# Designing a minibinder for a DUF4440 domain-containing protein

The target is a DUF4440 domain-containing protein from Gammaproteobacteria.

Target sequence: MLEQAVYRIGANVQSNLQHAEQLLVLLQSAINQRNWSLFSSCFSEDAVLVNLFGQRLTGPAQLIDYQQQLIDRHQDRVWIYQLLHLQQLDLDTFLINAEQQWYQRGRQHKVGLSCTPLYVAKRQGEKWQICAGNML

Starting binder: MSEELQKLFFEYLQIAYSSGKVDEAIKEAKKQAKSLPGKEKEQLETVVKLIKAFDKVIKKRKKEEGSNYLISLADYYDFVDELDQ

Predicted starting complex, target first:
């Protein structure tokens, strides 16, 4: 009973961490593989993100257009996300802080500035989607 | 350009564009530079020159692609890369 309860608590914490990390891996993969269907699935239809220059982007279509233009101009780079902090705000809402770093394609050294976006993700069925946050 | 200068440039660039008042941000940065000593003054004066040059590029992009042009890290990196040439 107690061991099962401790395991269940640990599994719940690990499950939440796995969901947040999985979302970042999906987003990373979508960007690096130019999989815009997968990219769109990482965001809610009413998602609102603000870029580093204070401009608001709304919805997956605008997010795709923005992201595609950015990576098309720097095809020699890949993006890597690392989870920095996870805070569950309620049963269906995560606050995710991640490190986003570019690497030179085919080389294992960092290029450019690292950024640390903050995402609000909400659960939709069995998946988690970003509904608000910062965007590069 | 040095990592220190690059960080300062990026920080001021974000402030200027997030404010929506780039010209006012430039004037304020110039004013602040006058009251700074030595190295800090030189760095901020250089940052002011860089922001002005970057703003010219962005204004040109807006003329070519439309006033709703979204500024991204690609614009920043293209600009920084040209400085190193």
């Amino acid at each position: 009973m107690l061991e099962q309860a401790v395991y269940r608590i640990g599994a719940n914490v690990q499950s939440n961490l796995q969901h947040a990390e999985q979302l970042l891996v999906l987003l990373q993969s979508a960007i690096n593989q130019r999989n815009w269907s997968l990219f769109s699935s990482c965001f809610s239809e009413d998602a609102v993100l603000v870029n580093l220059f204070g401009q608001r982007l709304t919805g997956p279509a605008q997010l795709i257009d923005y992201q595609q233009q950015l990576i098309d101009r720097h095809q020699d780079r890949v993006w890597i996300y690392q989870l920095l902090h996870l805070q569950q705000l309620d049963l269906d809402t995560f606050l995710i802080n991640a490190e986003q770093q570019w690497y030179q394609r085919g080389r294992q050294h960092k290029v450019g500035l690292s950024c640390t976006p903050l995402y609000v993700a909400k659960r939709q069925g069995e998946k988690w989607q970003i509904c608000a946050g910062n965007m590069l | 350009m040095s990592e220190e200068l690059q960080k300062l440039f990026f920080e001021y660039l974000q402030i200027a564009y997030s404010s929506g008042k780039v010209d006012e941000a430039i004037k304020e940065a110039k004013k602040q530079a006058k009251s700074l000593p030595g190295k800090e003054k030189e760095q901020l004066e250089t940052v002011v020159k860089l922001i002005k040059a970057f703003d010219k590029v962005i204004k040109k992009r807006k003329k070519e692609e439309g006033s709703n042009y979204l500024i991204s890290l690609a614009d920043y990196y293209d600009f920084v890369d040209e400085l190193d040439q």

All structures and effects on binding described here are computed rather than measured.

## Trial 1: F10Y

Problem: What does F10Y, in the binder's helix 1, do?

Solution: It is predicted to weaken binding, so the starting design remains the incumbent. Binder F10 rests against target L113, whereas the variant cannot be placed reliably on the target. The added hydroxyl may be unwelcome beside that nonpolar side chain.

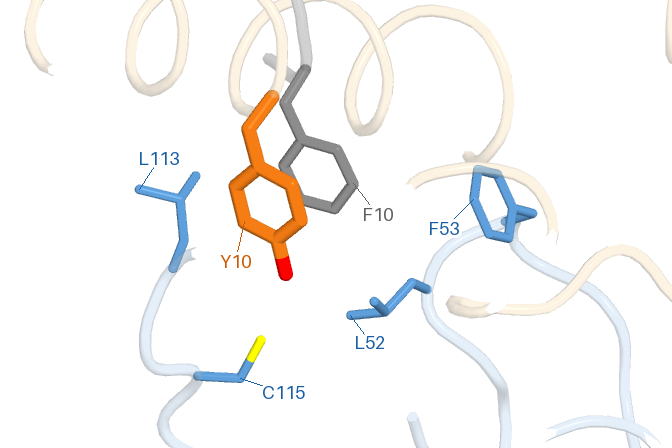
F10Y near target L52, F53, L113 and C115, with the old side chain gray, the new one orange and target residues blue. The close-ups each come from a single predicted structure, whose polar contacts are dashed; only those that persist from model to model count as bonds in the text.

## Trial 2: I71L, A74M, Y77W

Problem: How does the binder fare with I71L in the loop before helix 4, plus A74M and Y77W in that helix?

Solution: It ranks lower. In the incumbent, binder I71 lies against target F53 while its backbone hydrogen-bonds to target N51, Q55 and Y66. Binder A74 meets target L70 and R73, and binder Y77 meets target H74, W102 and G112. The variant's position is uncertain, and no single replacement can be blamed.

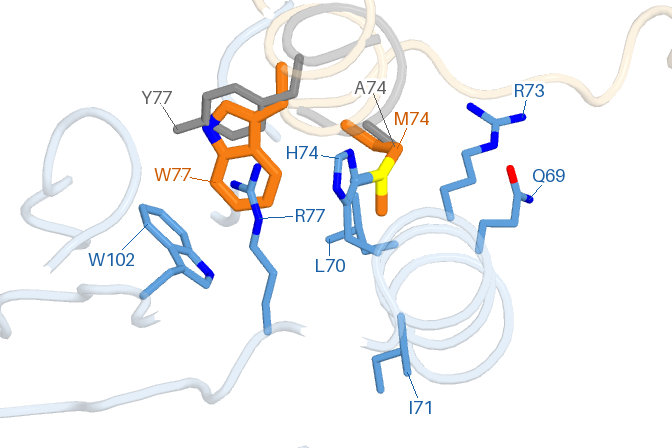
Y77W and A74M near target L70, R73, H74, R77 and W102.

## Trial 3: S67P

Problem: Does the loop replacement S67P make a difference?

Solution: Predicted binding is essentially unchanged, and the incumbent stays. Neither serine nor proline keeps a lasting contact with the target, and the loop seems to tolerate a more constrained backbone here.

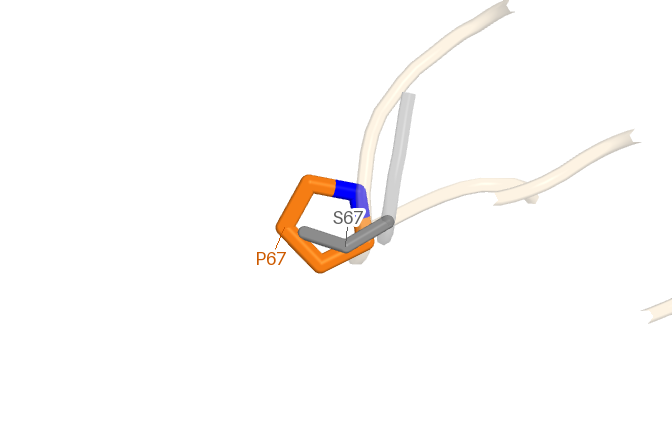
S67P, with no target residue close enough to show.

## Trial 4: S18R

Problem: What follows from S18R in helix 1?

Solution: It is predicted to strengthen binding and is carried forward. Binder S18 only grazes target L52, F53 and G54. Arginine packs against F53 and G54 and hydrogen-bonds to the backbone of target N51 and L52, so its longer reach probably helps. Elsewhere, binder D78 gains a hydrogen bond to target H74.

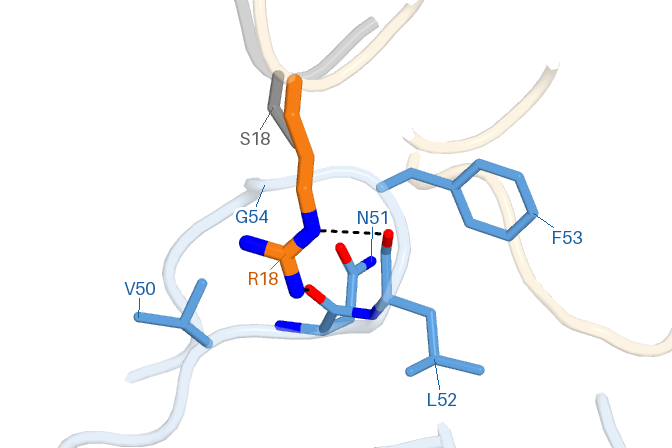
S18R beside target N51, L52, F53 and G54.

## Trial 5: Q14M

Problem: How does Q14M, a nonpolar replacement in helix 1, compare?

Solution: It ranks about level with the incumbent and is not kept. Binder Q14 only brushes target L52, while methionine packs against it. That closer nonpolar contact brings no clear predicted benefit.

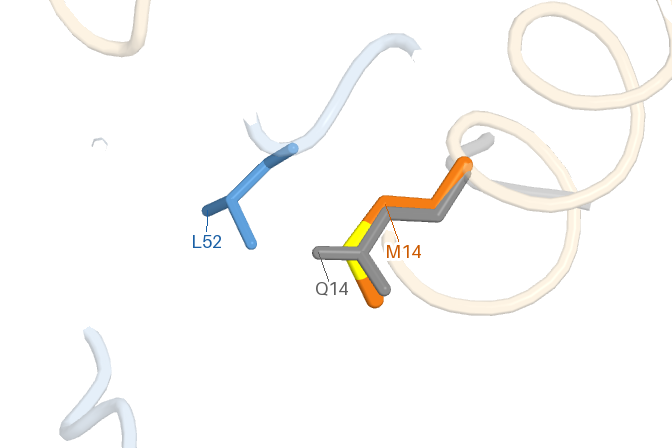
Q14M beside target L52.

## Trial 6: F10L, Q43R, S67P, A74E

Problem: What happens when F10L, S67P and A74E join Q43R in helix 3?

Solution: The design ranks far lower, with no dependable placement on the target. Binder Q43 and S67 have no stable contacts to lose, and binder F10 touches target L113. Binder A74 fits against target L70 and R73, where a longer, charged glutamate may be hard to accommodate despite the nearby arginine. Its effect is not isolated, however.

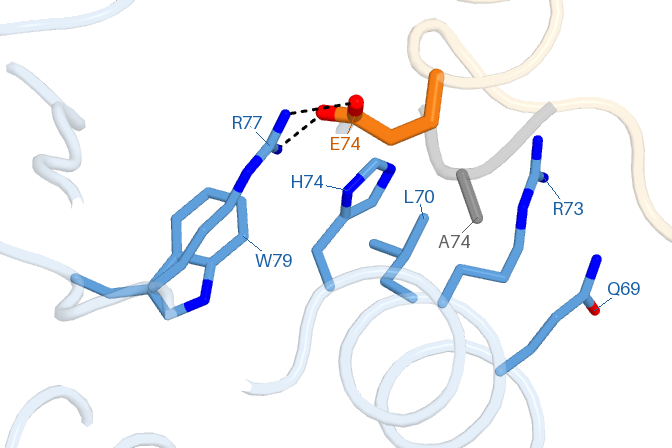
A74E near target L70, R73, H74 and W79.

## Trial 7: F10L, Q14S, L70W

Problem: What do F10L and Q14S in helix 1 do alongside L70W in the loop?

Solution: Together they are predicted to strengthen binding, and all three enter the incumbent. Binder L70 lies against target Q55, L57 and Y66. Tryptophan keeps those partners, extends to target Q62 and D65, and hydrogen-bonds to D65, which a leucine side chain cannot do.

Binder S14 hydrogen-bonds to the backbone of target L52, which Q14 only brushed, while binder L10 has less contact with target L113 than F10 had. Binder F54 also settles against target F53, though binder Y77 loses its packing with target H74 and R77. Both W70 and S14 are plausible contributors to the gain.

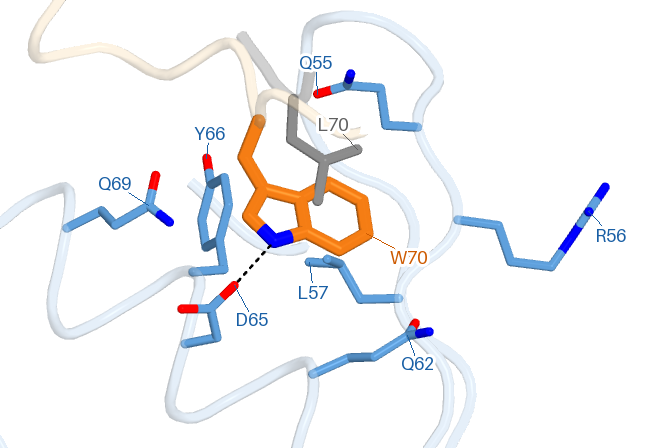
L70W among target Q55, L57, Q62, D65 and Y66.

## Trial 8: K7Q, Y17H, R61Y

Problem: Where does a design with K7Q and Y17H in helix 1 and R61Y in helix 3 rank?

Solution: It ranks far lower. Binder position 7 loses a glancing contact with target L113, and binder H17 meets target F53 as Y17 did. Binder Y61 packs against target R73, replacing a close approach of positive charges, which looks helpful. Histidine may cover F53 less well, and binder F54 loses touch with that ring, but the contacts do not explain so large a drop.

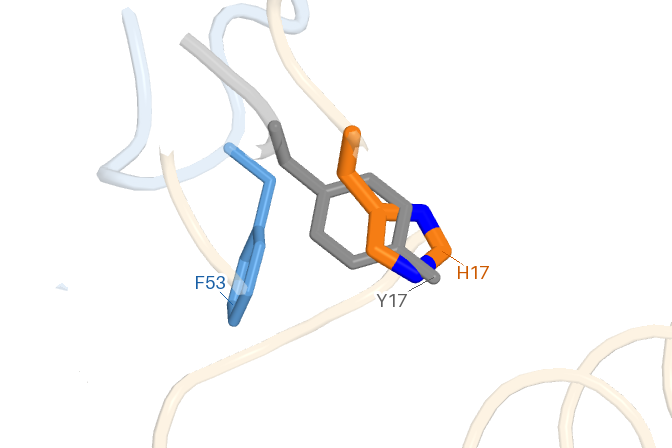
Y17H beside target F53.

## Trial 9: S14Q, W70L, I71P

Problem: What comes of the reversions S14Q and W70L together with I71P?

Solution: They are predicted to weaken binding greatly, and the variant's position is unresolved. The reversions remove side chains that hydrogen-bond to target L52 and D65. Proline lacks a backbone NH, so it could also disrupt the bonding of binder I71's backbone to target N51 and Q55.

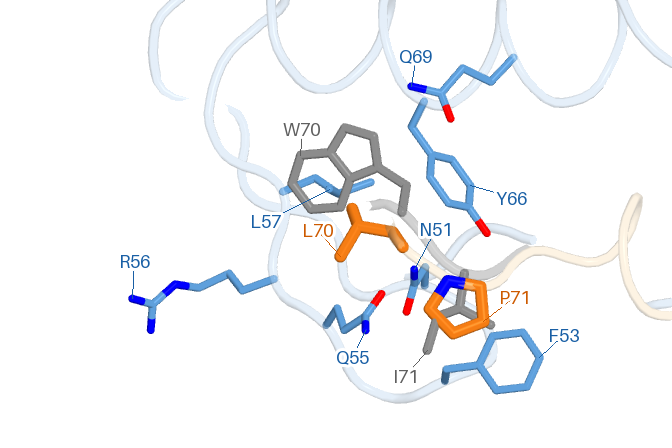
W70L and I71P near target N51, F53, Q55, L57 and Y66.

## Trial 10: L10M, R18E, S72M, Y77F

Problem: How does the binder respond to L10M, R18E, S72M and Y77F?

Solution: It ranks far lower and has no reliable modelled arrangement. Glutamate cannot donate the hydrogen bond that binder R18 gives the backbone of target L52. Methionine may crowd the spot where binder S72 meets target Y66 and L70. Phenylalanine lacks the hydroxyl that links binder Y77 to the backbone of target L113, a residue binder L10 only skims. Any of these could contribute.

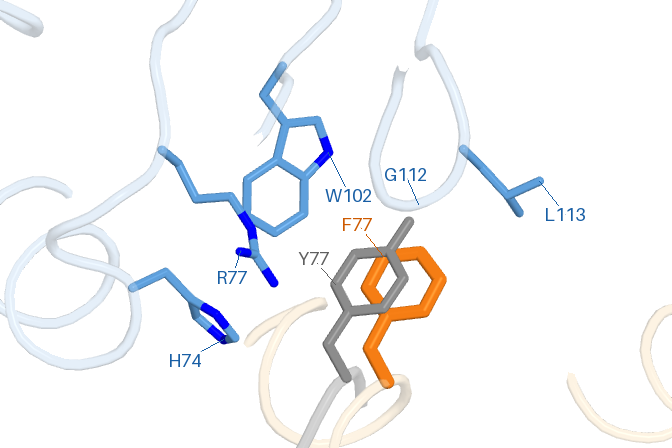
Y77F near target H74, R77, W102, G112 and L113.

## Trial 11: E11K, W70L, A74L

Problem: What is the effect of E11K in helix 1 combined with W70L and A74L?

Solution: The set is predicted to weaken binding. Binder position 11 stays out of regular contact. W70L gives up target L57, Q62 and D65 while picking up target Q69. A74L trades target L70 and R73 for H74, W79, W102 and L136, and binder Y69 loses its backbone bond to target Q55. This pattern suggests that the binder shifts to accommodate the larger residue at 74.

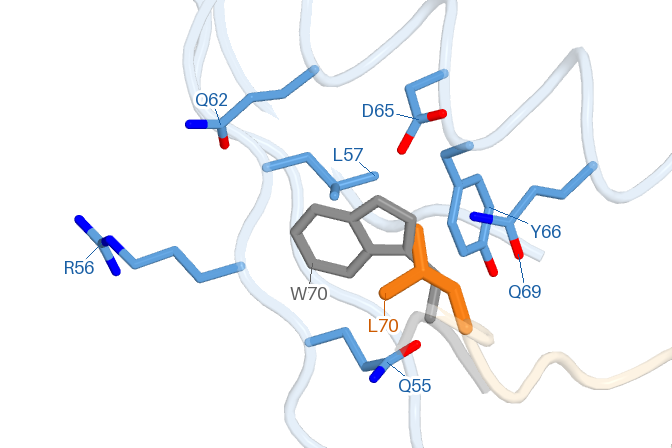
W70L near target Q55, L57, D65, Y66 and Q69.

## Trial 12: Y12F, V22I, W70L

Problem: How does W70L fare with Y12F in helix 1 and V22I in helix 2?

Solution: The combination ranks far lower. Leucine retains target Q55, L57 and Y66 but loses Q62 and the hydrogen bond to D65. Binder positions 12 and 22 do not engage the target before or after. They might affect the binder's own packing, which these contacts cannot show.

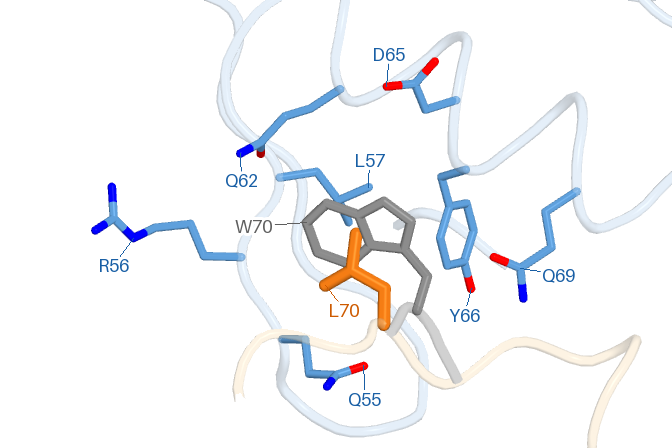
W70L beside target Q55, L57, Q62, D65 and Y66.

## Trial 13: W70V, I71L, A74Y

Problem: What results from W70V and I71L in the loop with A74Y in helix 4?

Solution: Predicted binding weakens sharply, and the complex cannot be modelled with confidence. Valine is probably too short to span the surface that binder W70 covers, from target Q55 to D65. Leucine reshapes the side chain facing target F53, and tyrosine may be too bulky beside target L70 and R73.

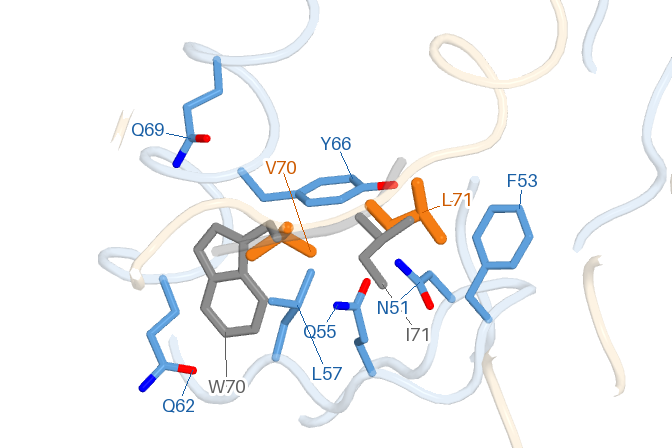
W70V and I71L near target N51, F53, Q55, L57 and Y66.

## Trial 14: S72T

Problem: Does S72T, which adds a methyl group in the loop, matter?

Solution: Yes, the variant ranks lower. Threonine touches target Y66 and L70 just as serine does, but binder A74 loses contact with target R73. The branched side chain may nudge the start of helix 4 away, suggesting little spare room here.

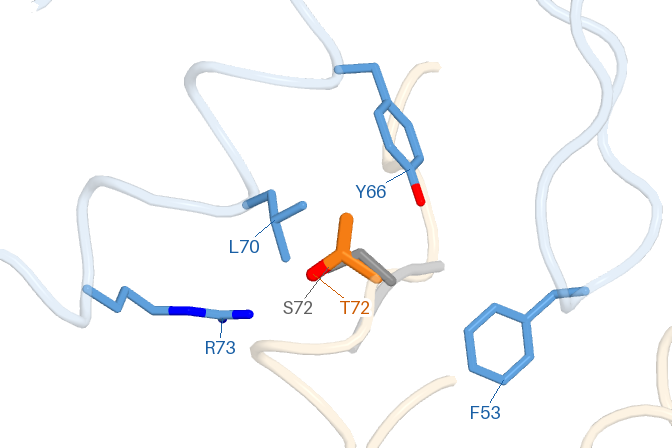
S72T among target F53, Y66, L70 and R73.

## Trial 15: F54L, S72D, D78E

Problem: What do F54L in helix 3, S72D in the loop and D78E in helix 4 do together?

Solution: They are predicted to weaken binding greatly, leaving the binder's placement in doubt. F54L removes an aromatic partner of target F53, and S72D puts a charge where serine meets target Y66 and L70. D78E keeps its charge, but the added length could disturb the salt bridge to target R73 and the hydrogen bond to target H74.

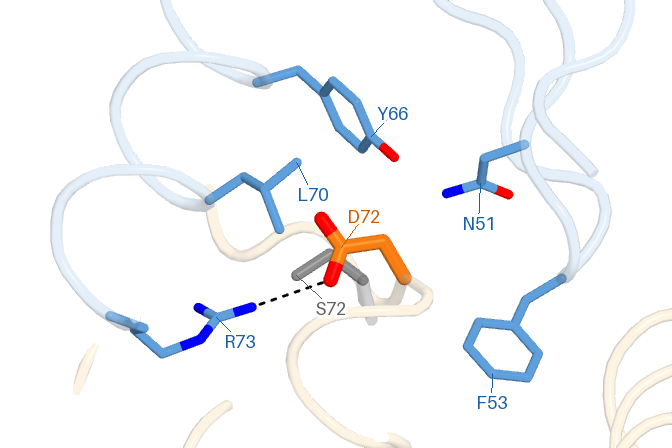
S72D near target N51, F53, Y66, L70 and R73.

## Trial 16: Y69S, W70S, S72K, A74S

Problem: How do the neighbouring replacements Y69S, W70S, S72K and A74S rank?

Solution: They rank far lower, without a trustworthy modelled complex. Binder Y69 hydrogen-bonds to target R73, and binder W70 covers the patch around target L57 and Y66. Serines probably reach neither as well. Lysine adds bulk and charge at binder position 72, while A74S adds polarity next to target L70.

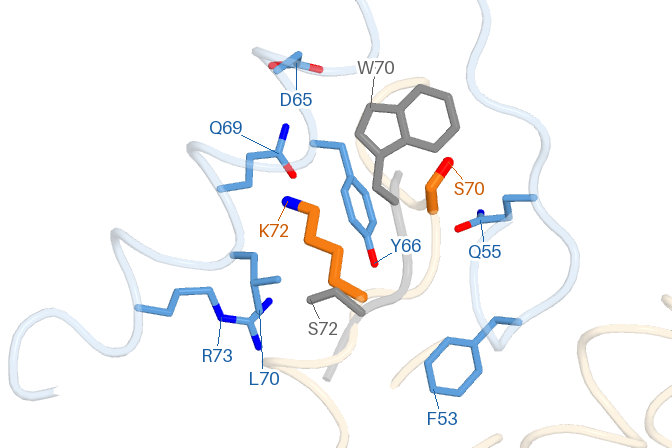
W70S and S72K, with the variant laid onto the earlier design's pose, near target Q55, D65, Y66, L70 and R73.

## Trial 17: K7E, Y17R, D78K

Problem: What happens with the charge changes K7E, Y17R and D78K?

Solution: Binding is predicted to weaken greatly, and no convincing arrangement emerges. D78K turns a salt bridge with target R73 into a likely repulsion. Y17R removes a ring from against target F53. Binder K7 only grazes target L113, making K7E a less obvious cause, though the three are not separated.

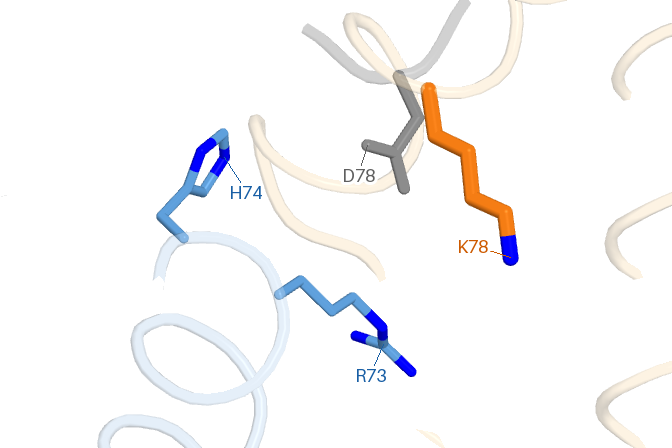
D78K beside target R73 and H74.

## Trial 18: R61K, W70L, Y76F

Problem: How does W70L compare when joined by R61K in helix 3 and Y76F in helix 4?

Solution: The design ranks about the same, so the incumbent stays. Binder K61 keeps a positive charge near target R73, and Y76F loses only a faint contact with target L113. Leucine again gives up target Q62 and D65, with the same contacts as in trial 12 but a very different result. The contacts do not explain the difference, and binder W70 appears dispensable in some combinations.

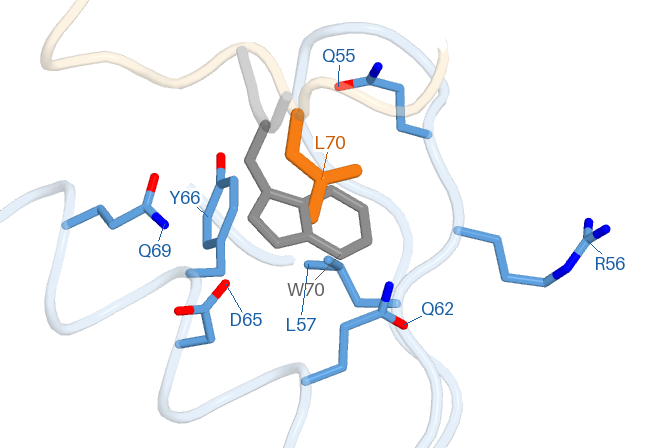
W70L among target Q55, L57, Q62, D65 and Y66.

## Trial 19: E11K, R18S, S67P, Y77W

Problem: What comes of combining E11K, R18S, S67P and Y77W?

Solution: The design ranks higher and becomes the incumbent. Binder Y77 lies against target W102 and G112 and hydrogen-bonds to the backbone of target L113. Tryptophan gives up that bond and G112, but spreads across target L70, H74, R77 and W102. Binder L73 now reaches W102 too.

R18S exchanges a hydrogen bond to the backbone of target L52 for one to that of G54, while binder positions 11 and 67 remain without stable contacts. The broader ring is a plausible source of the gain, but it is not isolated, and Y77W also appears in the lower-ranking trial 2.

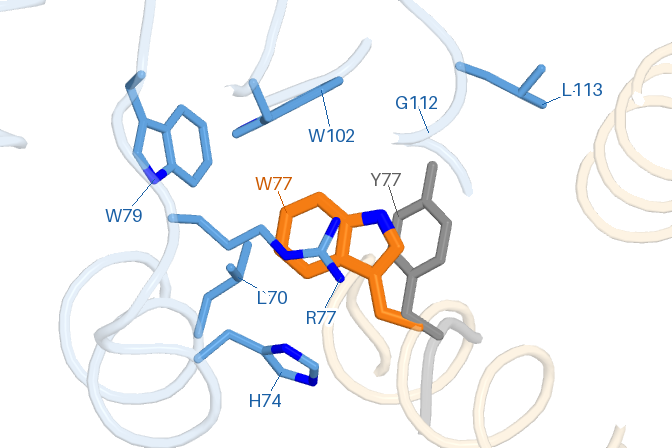
Y77W among target L70, H74, R77, W102 and L113.

## The resulting design: F10L, E11K, Q14S, S67P, L70W, Y77W

The design from trial 19 is the best overall. It ranks far higher than the start, and its interface is predicted with confidence.

Final binder: MSEELQKLFLKYLSIAYSSGKVDEAIKEAKKQAKSLPGKEKEQLETVVKLIKAFDKVIKKRKKEEGPNYWISLADYWDFVDELDQ

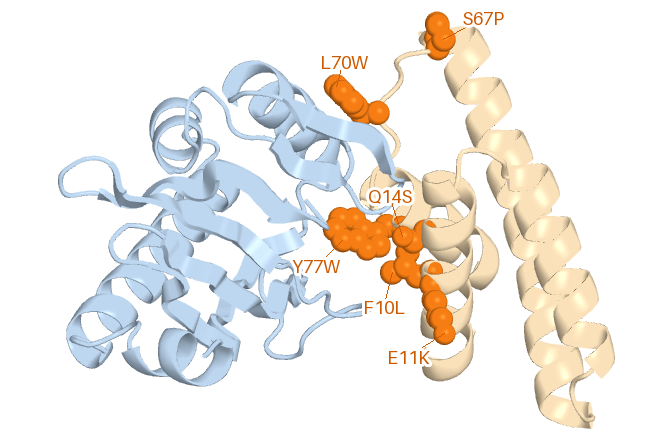
The whole final complex, with the target pale blue, the binder pale orange and side chains that differ from the start as orange spheres.

## What this target wants from a binder

The predictions favor a binder loop whose backbone, at Y69 and I71, hydrogen-bonds to the target strands carrying N51 and Q55. Tryptophan at binder position 70 covers target L57 and Y66 and bonds to D65, although leucine can suffice in some combinations. Isoleucine is favored at 71, as are small residues at 72 and 74. Even threonine at 72 ranks lower, while the evidence at 71 and 74 comes only from combined replacements.

Around target F53, the favored design places binder L13, Y17, F54 and I71 as a nonpolar and aromatic cover, with binder L10 against target L113. Hydrogen-bond donors at binder positions 14 and 18 suit the nearby target backbone. Arginine at 18 helps as a single replacement, yet the best design has serine at both.

In helix 4, the predictions favor binder L73 and a large aromatic at 77 against target W102, with acidic D75 and D78 paired to target R73. Judging mostly from combined replacements, they disfavor proline at binder position 71, bulk or charge at 72 and 74, loss of tyrosine at 17, a negative charge at 18 and a positive charge at 78.